# Mutating a nanobody against CasB

The target is the CRISPR system CASCADE complex protein CasB from Oribacterium.

Target sequence: MDEERKSVDAVMRKIIGEIEPIKTLGSGKALLAGIRDSIGKELTNAPQVWPLLFENLPEEYLGDKARITAEENAIYLSLQIYALMQQGASKSERGEVKSTRNIGESLRILRGDESKAKAMDERFNTMVTAGSFEELAHYLRQMVKILKANIDTPSVDYPKLAKDLFWMQKGKQDNILMDWARAYYQTFQKSTVEKENTNE

Starting nanobody, numbered sequentially along the chain: EVQLVESGGGLVQPGGSLTLSCAASGFTFSNFIMAWYRQAPGKKRELVAGVSTKGNLRYMDSVKGRFTISRDNAKNSVYLQMNSLRAEDTAVYYCAAFALDPTGLFYEYWGQGTLVTVSS

This is the structural model for those sequences.
């Protein structure tokens, strides 16, 4: 990564930091609804999201002025995921930004219901084998909606998600999706004391 | 009262030029991103050009090199110079203003639109 450029996760953290204090106010709810309404639209055709990014992203992220950049695309999708997680919450703790290894760790909790685990695993596997960024984005949004519907206080690291989505577009897709899968399929005994150094 | 008033639309032949103007009132113009959007019949509204509060520019691919957006903060106005017009540029053109203030209030204002028709 270029040391002179702002990192995508730092920029995403700043944007979330600006939305978090207002997300329960009428204006913040309207902004988040606008971000959700952007799903399926090119960034430049999403009027409530495009100005937020155009004004608040570092100038080097804006590319050559005609085409959205990998940075813009990654932040746009991560912001949509953030907004989906805020929908319908009456308390601010739902959808809070928390540090996790990656989104695969966040989704792992869906495997905890044995009666649904096979269906969740099939959805996850479909996502990580997607043939395009747009296809992956579609499946990711679907899994996030399931996460929101079934888990009271899910942990999602949106800055890390944005960083991963950026690097996927820069030739790191296979490594990143492997890391997501490793986290998703990790055994759930992470909540018990150290299982370190076992060969599992 | 917030107002965005577009002017300068009309009928023009292919290859011609046209200048759109948008006069703004009722808000602190220099704090707003200004943009031109267009909507052709049966099409979705699309960004044509934008100018940030810092002077950064954005154009859709099909108009880059032909259209120029500019703003004049002293006159509370934004302009779209359209050169080398094509039939595909036929649309209603809308002036738009956007701001997200430090408290997170999002402002979004739209004009009523001005029709541009490019036909031989």
């Amino acid at each position: 990564m270029d040391e002179e450029r702002k990192s995508v996760d730092a920029v995403m953290r700043k944007i979330i930091g600006e939305i978090e204090p207002i997300k329960t106010l009428g204006s913040g709810k309207a902004l988040l609804a606008g971000i959700r309404d952007s799903i399926g639209k090119e960034l430049t055709n999403a009027p409530q999201v495009w100005p937020l990014l155009f004004e608040n992203l570092p100038e080097e992220y804006l590319g050559d002025k005609a085409r959205i950049t990998a940075e813009e695309n990654a932040i746009y999708l991560s912001l949509q995921i953030y907004a989906l997680m805020q929908q319908g919450a009456s308390k601010s703790e739902r959808g809070e930004v928390k540090s996790t290894r990656n989104i695969g760790e966040s989704l792992r909790i869906l495997r905890g219901d044995e009666s649904k685990a096979k269906a969740m695993d099939e959805r996850f596997n479909t996502m990580v084998t997607a043939g395009s960024f747009e296809e992956l984005a579609h499946y990711l949004r679907q899994m996030v909606k399931i996460l929101k519907a079934n888990i009271d206080t899910p942990s999602v690291d949106y800055p890390k998600l944005a960083k991963d989505l950026f690097w996927m577009q820069k030739g790191k897709q296979d490594n990143i999706l492997m890391d997501w899968a490793r986290a998703y399929y990790q055994t759930f005994q992470k909540s018990t004391v150290e299982k370190e150094n076992t060969n599992e | 009262e917030v107002q965005l008033v577009e002017s300068g639309g009309g009928l023009v032949q292919p290859g011609g030029s046209l200048t759109l103007s948008c006069a703004a009132s009722g808000f602190t113009f220099s704090n707003f991103i200004m943009a031109w959007y267009r909507q052709a019949p049966g099409k979705k509204r699309e960004l044509v050009a934008g100018v940030s509060t810092k002077g950064n520019l954005r154009y859709m691919d099909s108009v880059k090199g032909r259209f120029t957006i500019s703003r004049d903060n002293a006159k509370n106005s934004v302009y779209l110079q359209m050169n080398s017009l094509r039939a595909e540029d036929t649309a209603v053109y809308y002036c738009a203003a956007f701001a997200l203030d430090p408290t997170g209030l999002f402002y979004e204002y739209w004009g009523q639109g001005t029709l541009v028709t490019v036909s031989s």

All structures and binding outcomes here are computer predictions, not measurements.

1. P102->S with L105->E is a predicted regression from the starting nanobody, which remains the baseline. Binder L105 rests against target S27, while binder P102 has no consistent partner. The mutant cannot be placed reliably on the target, so the effect of freeing the CDR3 backbone from proline cannot be separated from that of adding a charge.

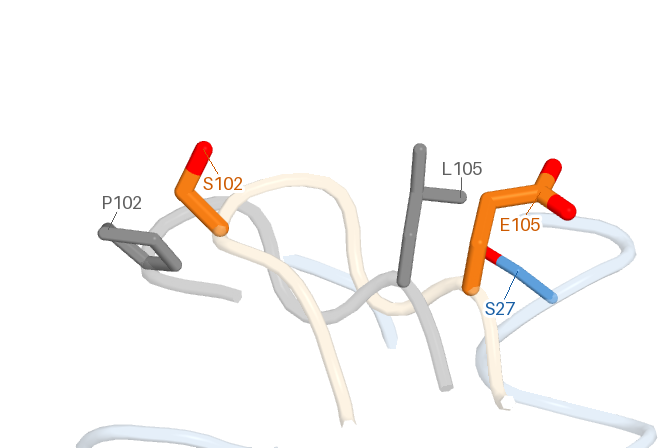
L105->E and P102->S near target S27, with old side chains gray, new ones orange and target residues blue. The close-ups each come from a single predicted structure, whose polar contacts are dashed; the text follows the consensus of the predictions, so the two can differ.

2. Carrying N56->R, L57->I and A99->S, the binder is improved in predicted binding and becomes the baseline. In CDR2, the old asparagine lies against target F54, E59 and L62. The longer, positive arginine keeps the F54 and L62 contacts, forms a salt bridge with target E59, and hydrogen-bonds to the target backbone at F54, E55 and L57. Binder position 57 stays marginal, position 99 stays unengaged, and binder A35 loses its packing with target W50. Arginine is the likeliest source of the gain, although it is not tested alone.

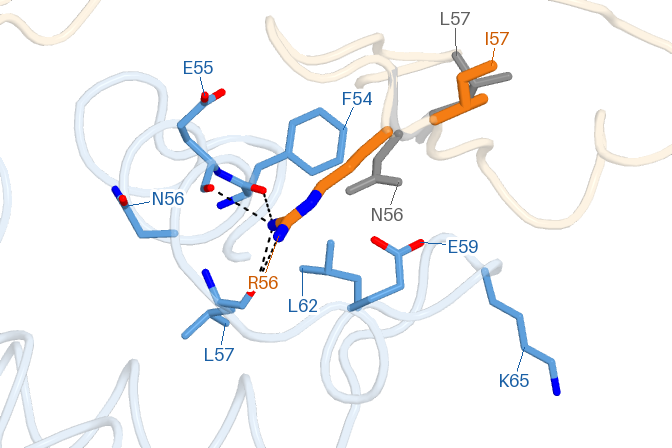
N56->R and L57->I beside target F54, E55, L57, E59 and L62.

3. With I33->F and I57->T in place, the binder is predicted to fall far below the baseline. Binder I33, in CDR1, sits among target W50, P51, F54 and E55, whereas binder I57 only grazes F54. No dependable binding arrangement emerges. A phenyl ring may fit this largely hydrophobic patch less well than isoleucine, but the threonine could also contribute.

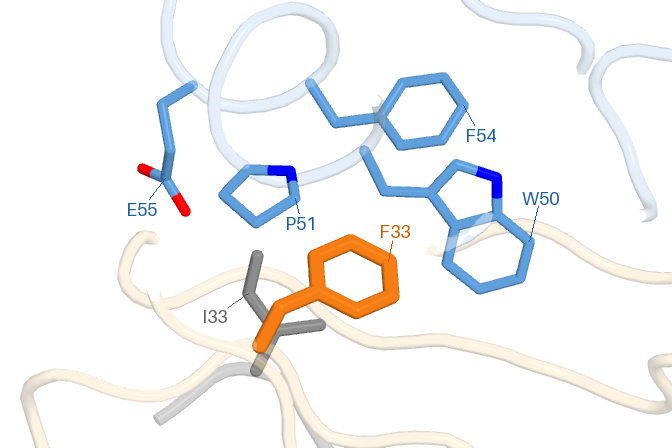
I33->F among target W50, P51, F54 and E55.

4. The F98->W and L100->W mutations sharply reduce predicted affinity. In the baseline CDR3, F98 meets target P47 and W50, and L100 meets target L52. Both replacements are largely nonpolar but bulkier, which suggests crowding, although the mutant's position is too uncertain to show a clash.

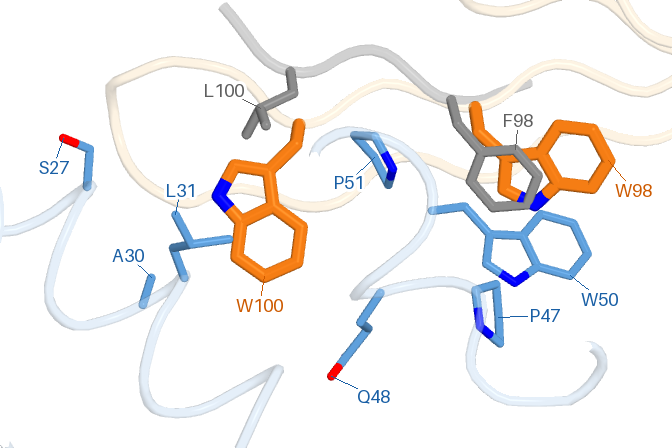
F98->W and L100->W near target P47, Q48, W50 and P51.

5. The combination I33->L, R56->I and F98->Y is a large predicted regression. Isoleucine cannot supply the salt bridge from binder R56 to target E59, or the arginine's hydrogen bonds to the target backbone. The other mutations shift a branch point and add a hydroxyl in two side chains that contact target W50. Without a trustworthy model of the complex, any of the three could be responsible.

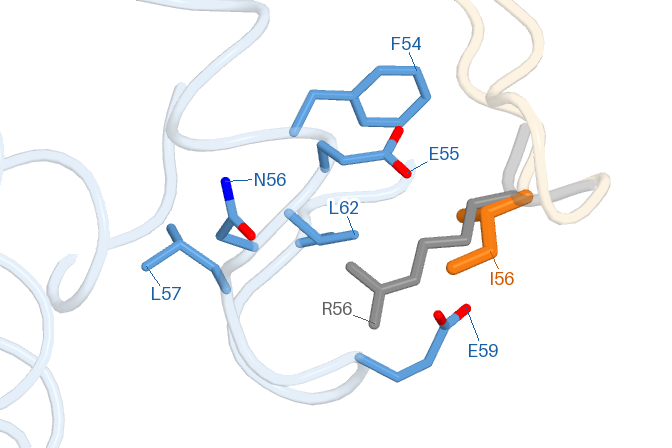
R56->I, laid onto the baseline pose, beside target F54, E55, L57, E59 and L62.

6. Carrying G50->M, Y59->M and F98->M, the binder is severely impaired in predicted binding. Binder G50 lies just within reach of target F54, Y59 brushes target K65 and A66, and F98 presses against target P47 and W50. The mutant has no well-defined placement. Methionine may be too large for the glycine's space, and a poor substitute for either flat aromatic ring.

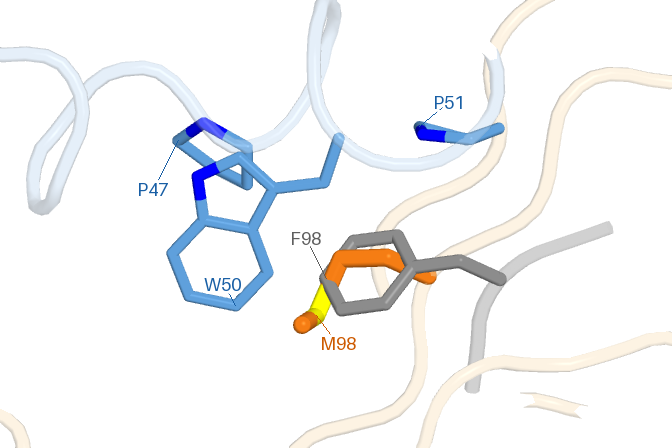
F98->M beside target P47, W50 and P51.

7. With A35->L and T53->R in place, the binder is expected to underperform the baseline by a wide margin. Binder T53 nestles against target E55 and hydrogen-bonds to it through both backbone and side chain, while binder A35 skims target W50. Arginine might seem a natural partner for glutamate, yet no reliable complex results. Its length may spoil the close geometry, or the leucine may crowd W50.

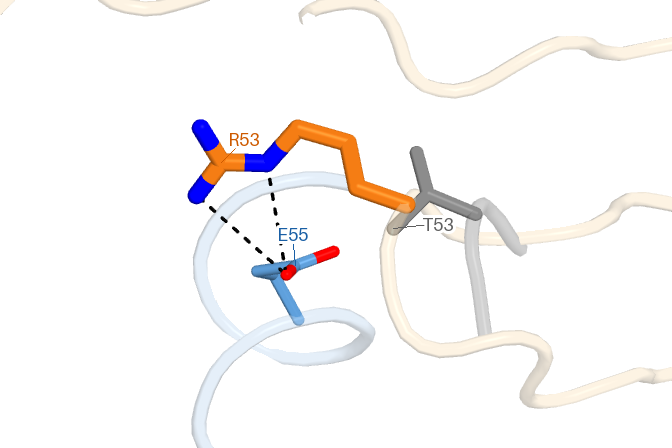
T53->R beside target E55.

8. The I33->F and T53->S mutations greatly reduce computed affinity and leave the binding mode unresolved. Serine keeps the hydroxyl that threonine offers target E55, but lacks its methyl group. Phenylalanine again replaces the isoleucine facing target W50, P51 and F54. Its presence both here and in mutant 3 casts suspicion on it, though neither mutant isolates it.

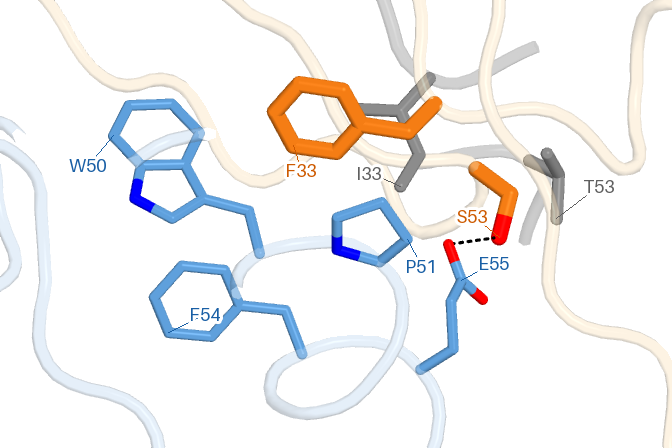
I33->F and T53->S with target W50, P51, F54 and E55.

9. R58->E with G104->H is a steep predicted regression from the baseline. Binder R58 lies against target F54 and forms a salt bridge with target E72, while binder G104 has only glancing contact with target I22 and S27. The mutant cannot be positioned with confidence. Reversing the charge near E72 plausibly turns attraction into repulsion, and the histidine's bulk may add to the cost.

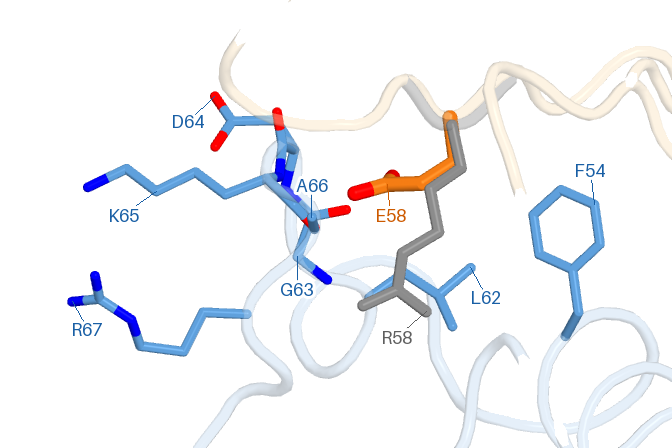
R58->E, laid onto the baseline pose, near target F54, L62 and K65.

10. Carrying N31->R and F32->Y, the binder is improved in modelled binding, and both mutations join the baseline. Neither CDR1 position holds a lasting contact with the target, before or after. The gains appear elsewhere: binder Y59 makes a backbone-to-backbone hydrogen bond with target K65, binder K64 meets target A66, and binder L105 meets target S27. A small change in seating is possible, but local contacts do not explain the result.

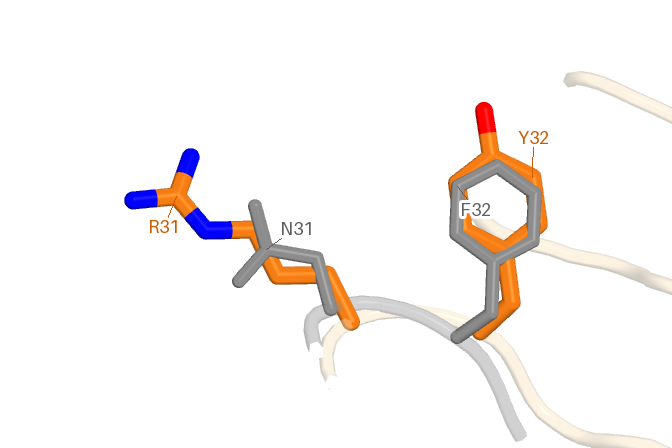
N31->R and F32->Y, with no target residue close enough to draw.

11. With I57->V and G104->M in place, the binder is predicted to underperform the baseline. Both positions remain peripheral, keeping faint contact with target F54 and S27 respectively. Elsewhere, binder L47 loses its backbone hydrogen bond to target N45, and binder R56 loses its packing with target F54 and L62. New contacts with target P51, D64 and K65 apparently do not compensate, suggesting that changes at the rim can disturb the center.

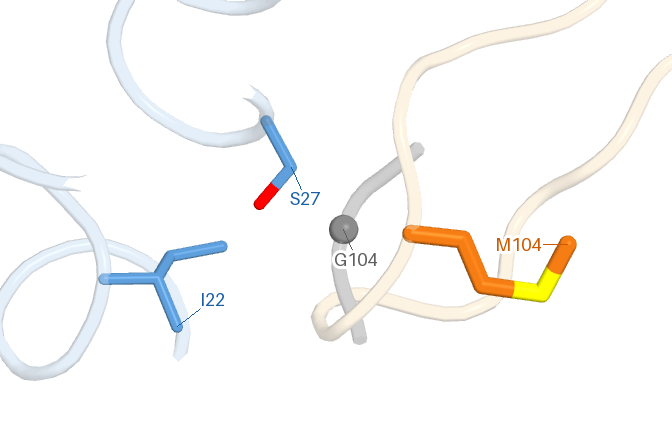
G104->M near target I22 and S27.

12. The T53->N and F98->L mutations strongly reduce predicted affinity. The binder hydroxyl that bonds to target E55 gives way to a longer amide, and the ring against target P47 gives way to a smaller, branched group. No credible arrangement is found, so preserving general polarity seems insufficient at one or both sites.

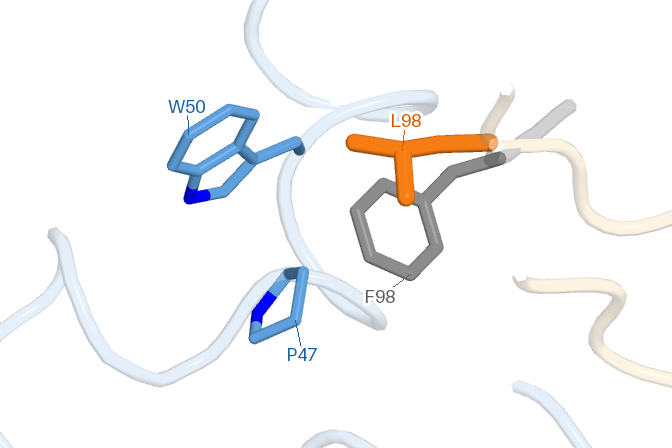
F98->L beside target P47 and W50.

13. The combination I33->K, I57->M and F106->L is a major predicted regression, with no settled placement on the target. Lysine brings a charge to the position facing target W50, P51 and F54, where burial would probably be costly despite nearby E55. Leucine removes the binder ring that contacts target P47, Q48 and P51. Binder I57 makes only light contacts, but the three effects cannot be separated.

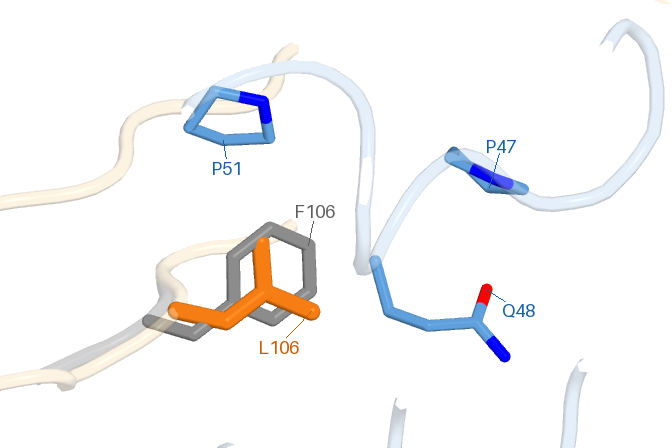
F106->L, laid onto the baseline pose, beside target P47, Q48 and P51.

14. Carrying S99->G and L105->T, the binder is greatly improved in predicted binding and becomes the baseline. Both CDR3 positions give up contacts: S99 its slight touch on target P51, and L105 its packing with target S27. In CDR2, however, K54 gains a backbone hydrogen bond to target E55, and R56 settles against target E55 and N56. Binder L47 loses its bond to target N45. The smaller CDR3 residues may let CDR2 seat more closely, though neither mutation can be credited alone.

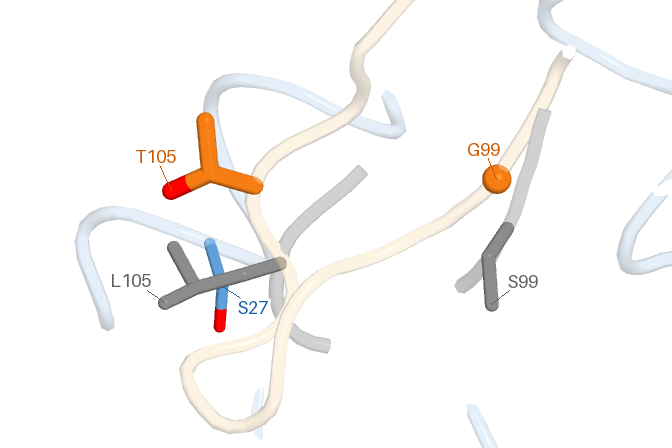
S99->G and L105->T, shown with target S27.

15. With S52->M, L100->V and G104->N in place, the binder is expected to trail the baseline badly. Binder S52 fits against target F54 and E55, L100 contacts target P51, and G104 grazes target S27. Methionine may overfill the serine's space, and valine may fall short of P51, but the mutant's geometry is too uncertain to confirm either idea.

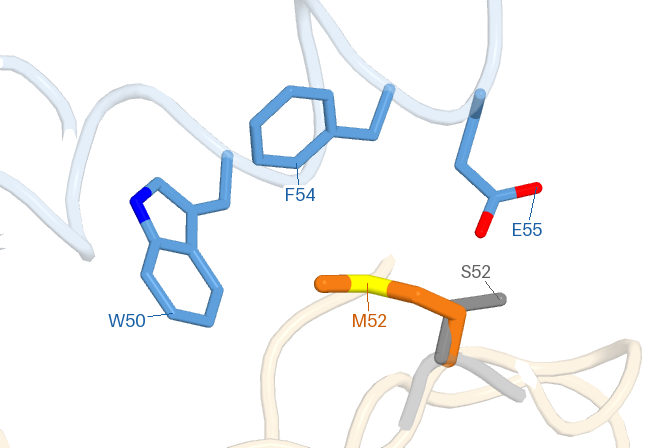
S52->M near target W50, F54 and E55.

16. The R58->K, P102->E and Y107->L mutations reduce predicted affinity. Lysine retains the contact with target F54 and the salt bridge to E72. It also adds packing with target L62 and K65, and hydrogen bonds to the target backbone at L62 and R67. Binder positions 102 and 107 remain unengaged, while binder R56 loses its packing with target E55 and N56. That loss may matter, as may the two accompanying mutations: more contacts at one residue do not guarantee a better design.

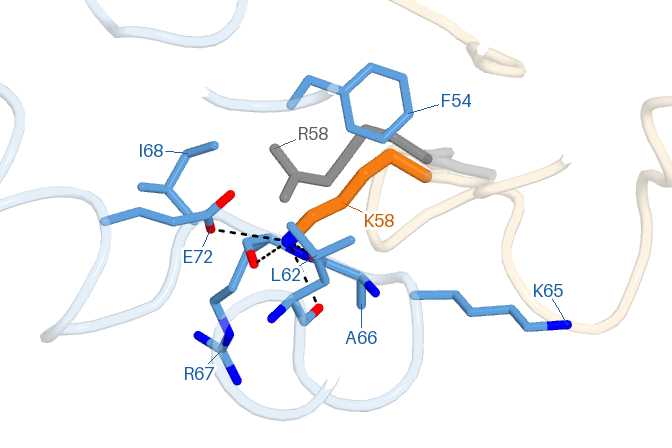
R58->K among target F54, L62, K65, R67 and E72.

17. R58->I with F98->W is a large predicted regression, and the bound position is undetermined. Isoleucine cannot pair with target E72 as arginine does, and tryptophan again enlarges the ring against target P47 and W50. Either could account for the loss, in line with mutants 9 and 4.

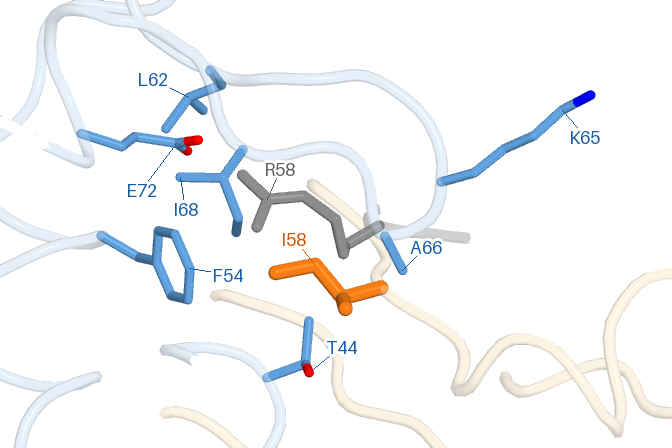
R58->I among target F54, L62, I68 and E72.

18. Carrying R31->S, Y32->F and T105->E, the binder is essentially unchanged in predicted binding, and the baseline is kept. Binder positions 31 and 32 still have no regular partner, and E105 only brushes target A30, where threonine has no consistent contact. Glutamate is thus tolerated in this setting, which hints that the loss in mutant 1 involves P102->S or the different background.

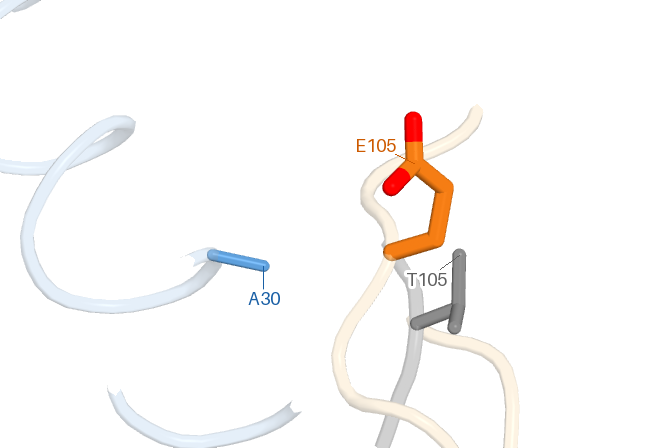
T105->E near target A30.

The best design overall is mutant 14, which differs from the start by N31->R, F32->Y, N56->R, L57->I, A99->G (by way of serine) and L105->T. It is predicted to bind far better than the starting nanobody, and its interface is modelled with confidence.

Final sequence: EVQLVESGGGLVQPGGSLTLSCAASGFTFSRYIMAWYRQAPGKKRELVAGVSTKGRIRYMDSVKGRFTISRDNAKNSVYLQMNSLRAEDTAVYYCAAFGLDPTGTFYEYWGQGTLVTVSS

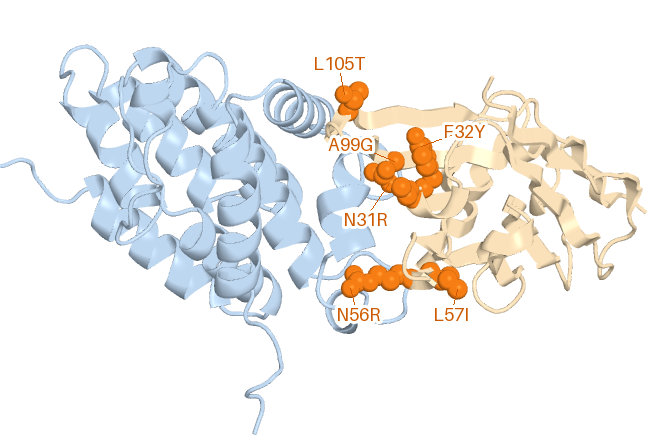
The final complex, with the target pale blue, the binder pale orange and side chains that differ from the start as orange spheres.

The predictions favor a binder that covers the target's hydrophobic patch at P47, W50, P51 and F54 with closely fitted side chains: isoleucine at 33, leucine at 100, and phenylalanine at 98 and 106. Framework L47 adds contact with target T44 and W50, while binder Y37, Y59 and K64 hydrogen-bond to the backbone of target loops.

Beside that patch, the target's glutamates favor a polar, positively charged CDR2. Small S52 and hydroxyl-bearing T53 fit against target E55, supported by the backbone of K54. Arginine at 56 reaches target E59 and the neighboring backbone, and arginine at 58 pairs with target E72. In CDR3, glycine at 99 and threonine at 105 are favored as a pair, while binder positions 31, 32 and 105 accept some variation.

The predictions argue against reshaping binder residues 33, 53 or 98, removing the positive charge at 56 or 58, or adding bulk at 35, 50, 52 or 104. Each of these cautions is inferred from mutants with several changes, so it is best supported where losses recur, as at 33, 53, 58 and 98.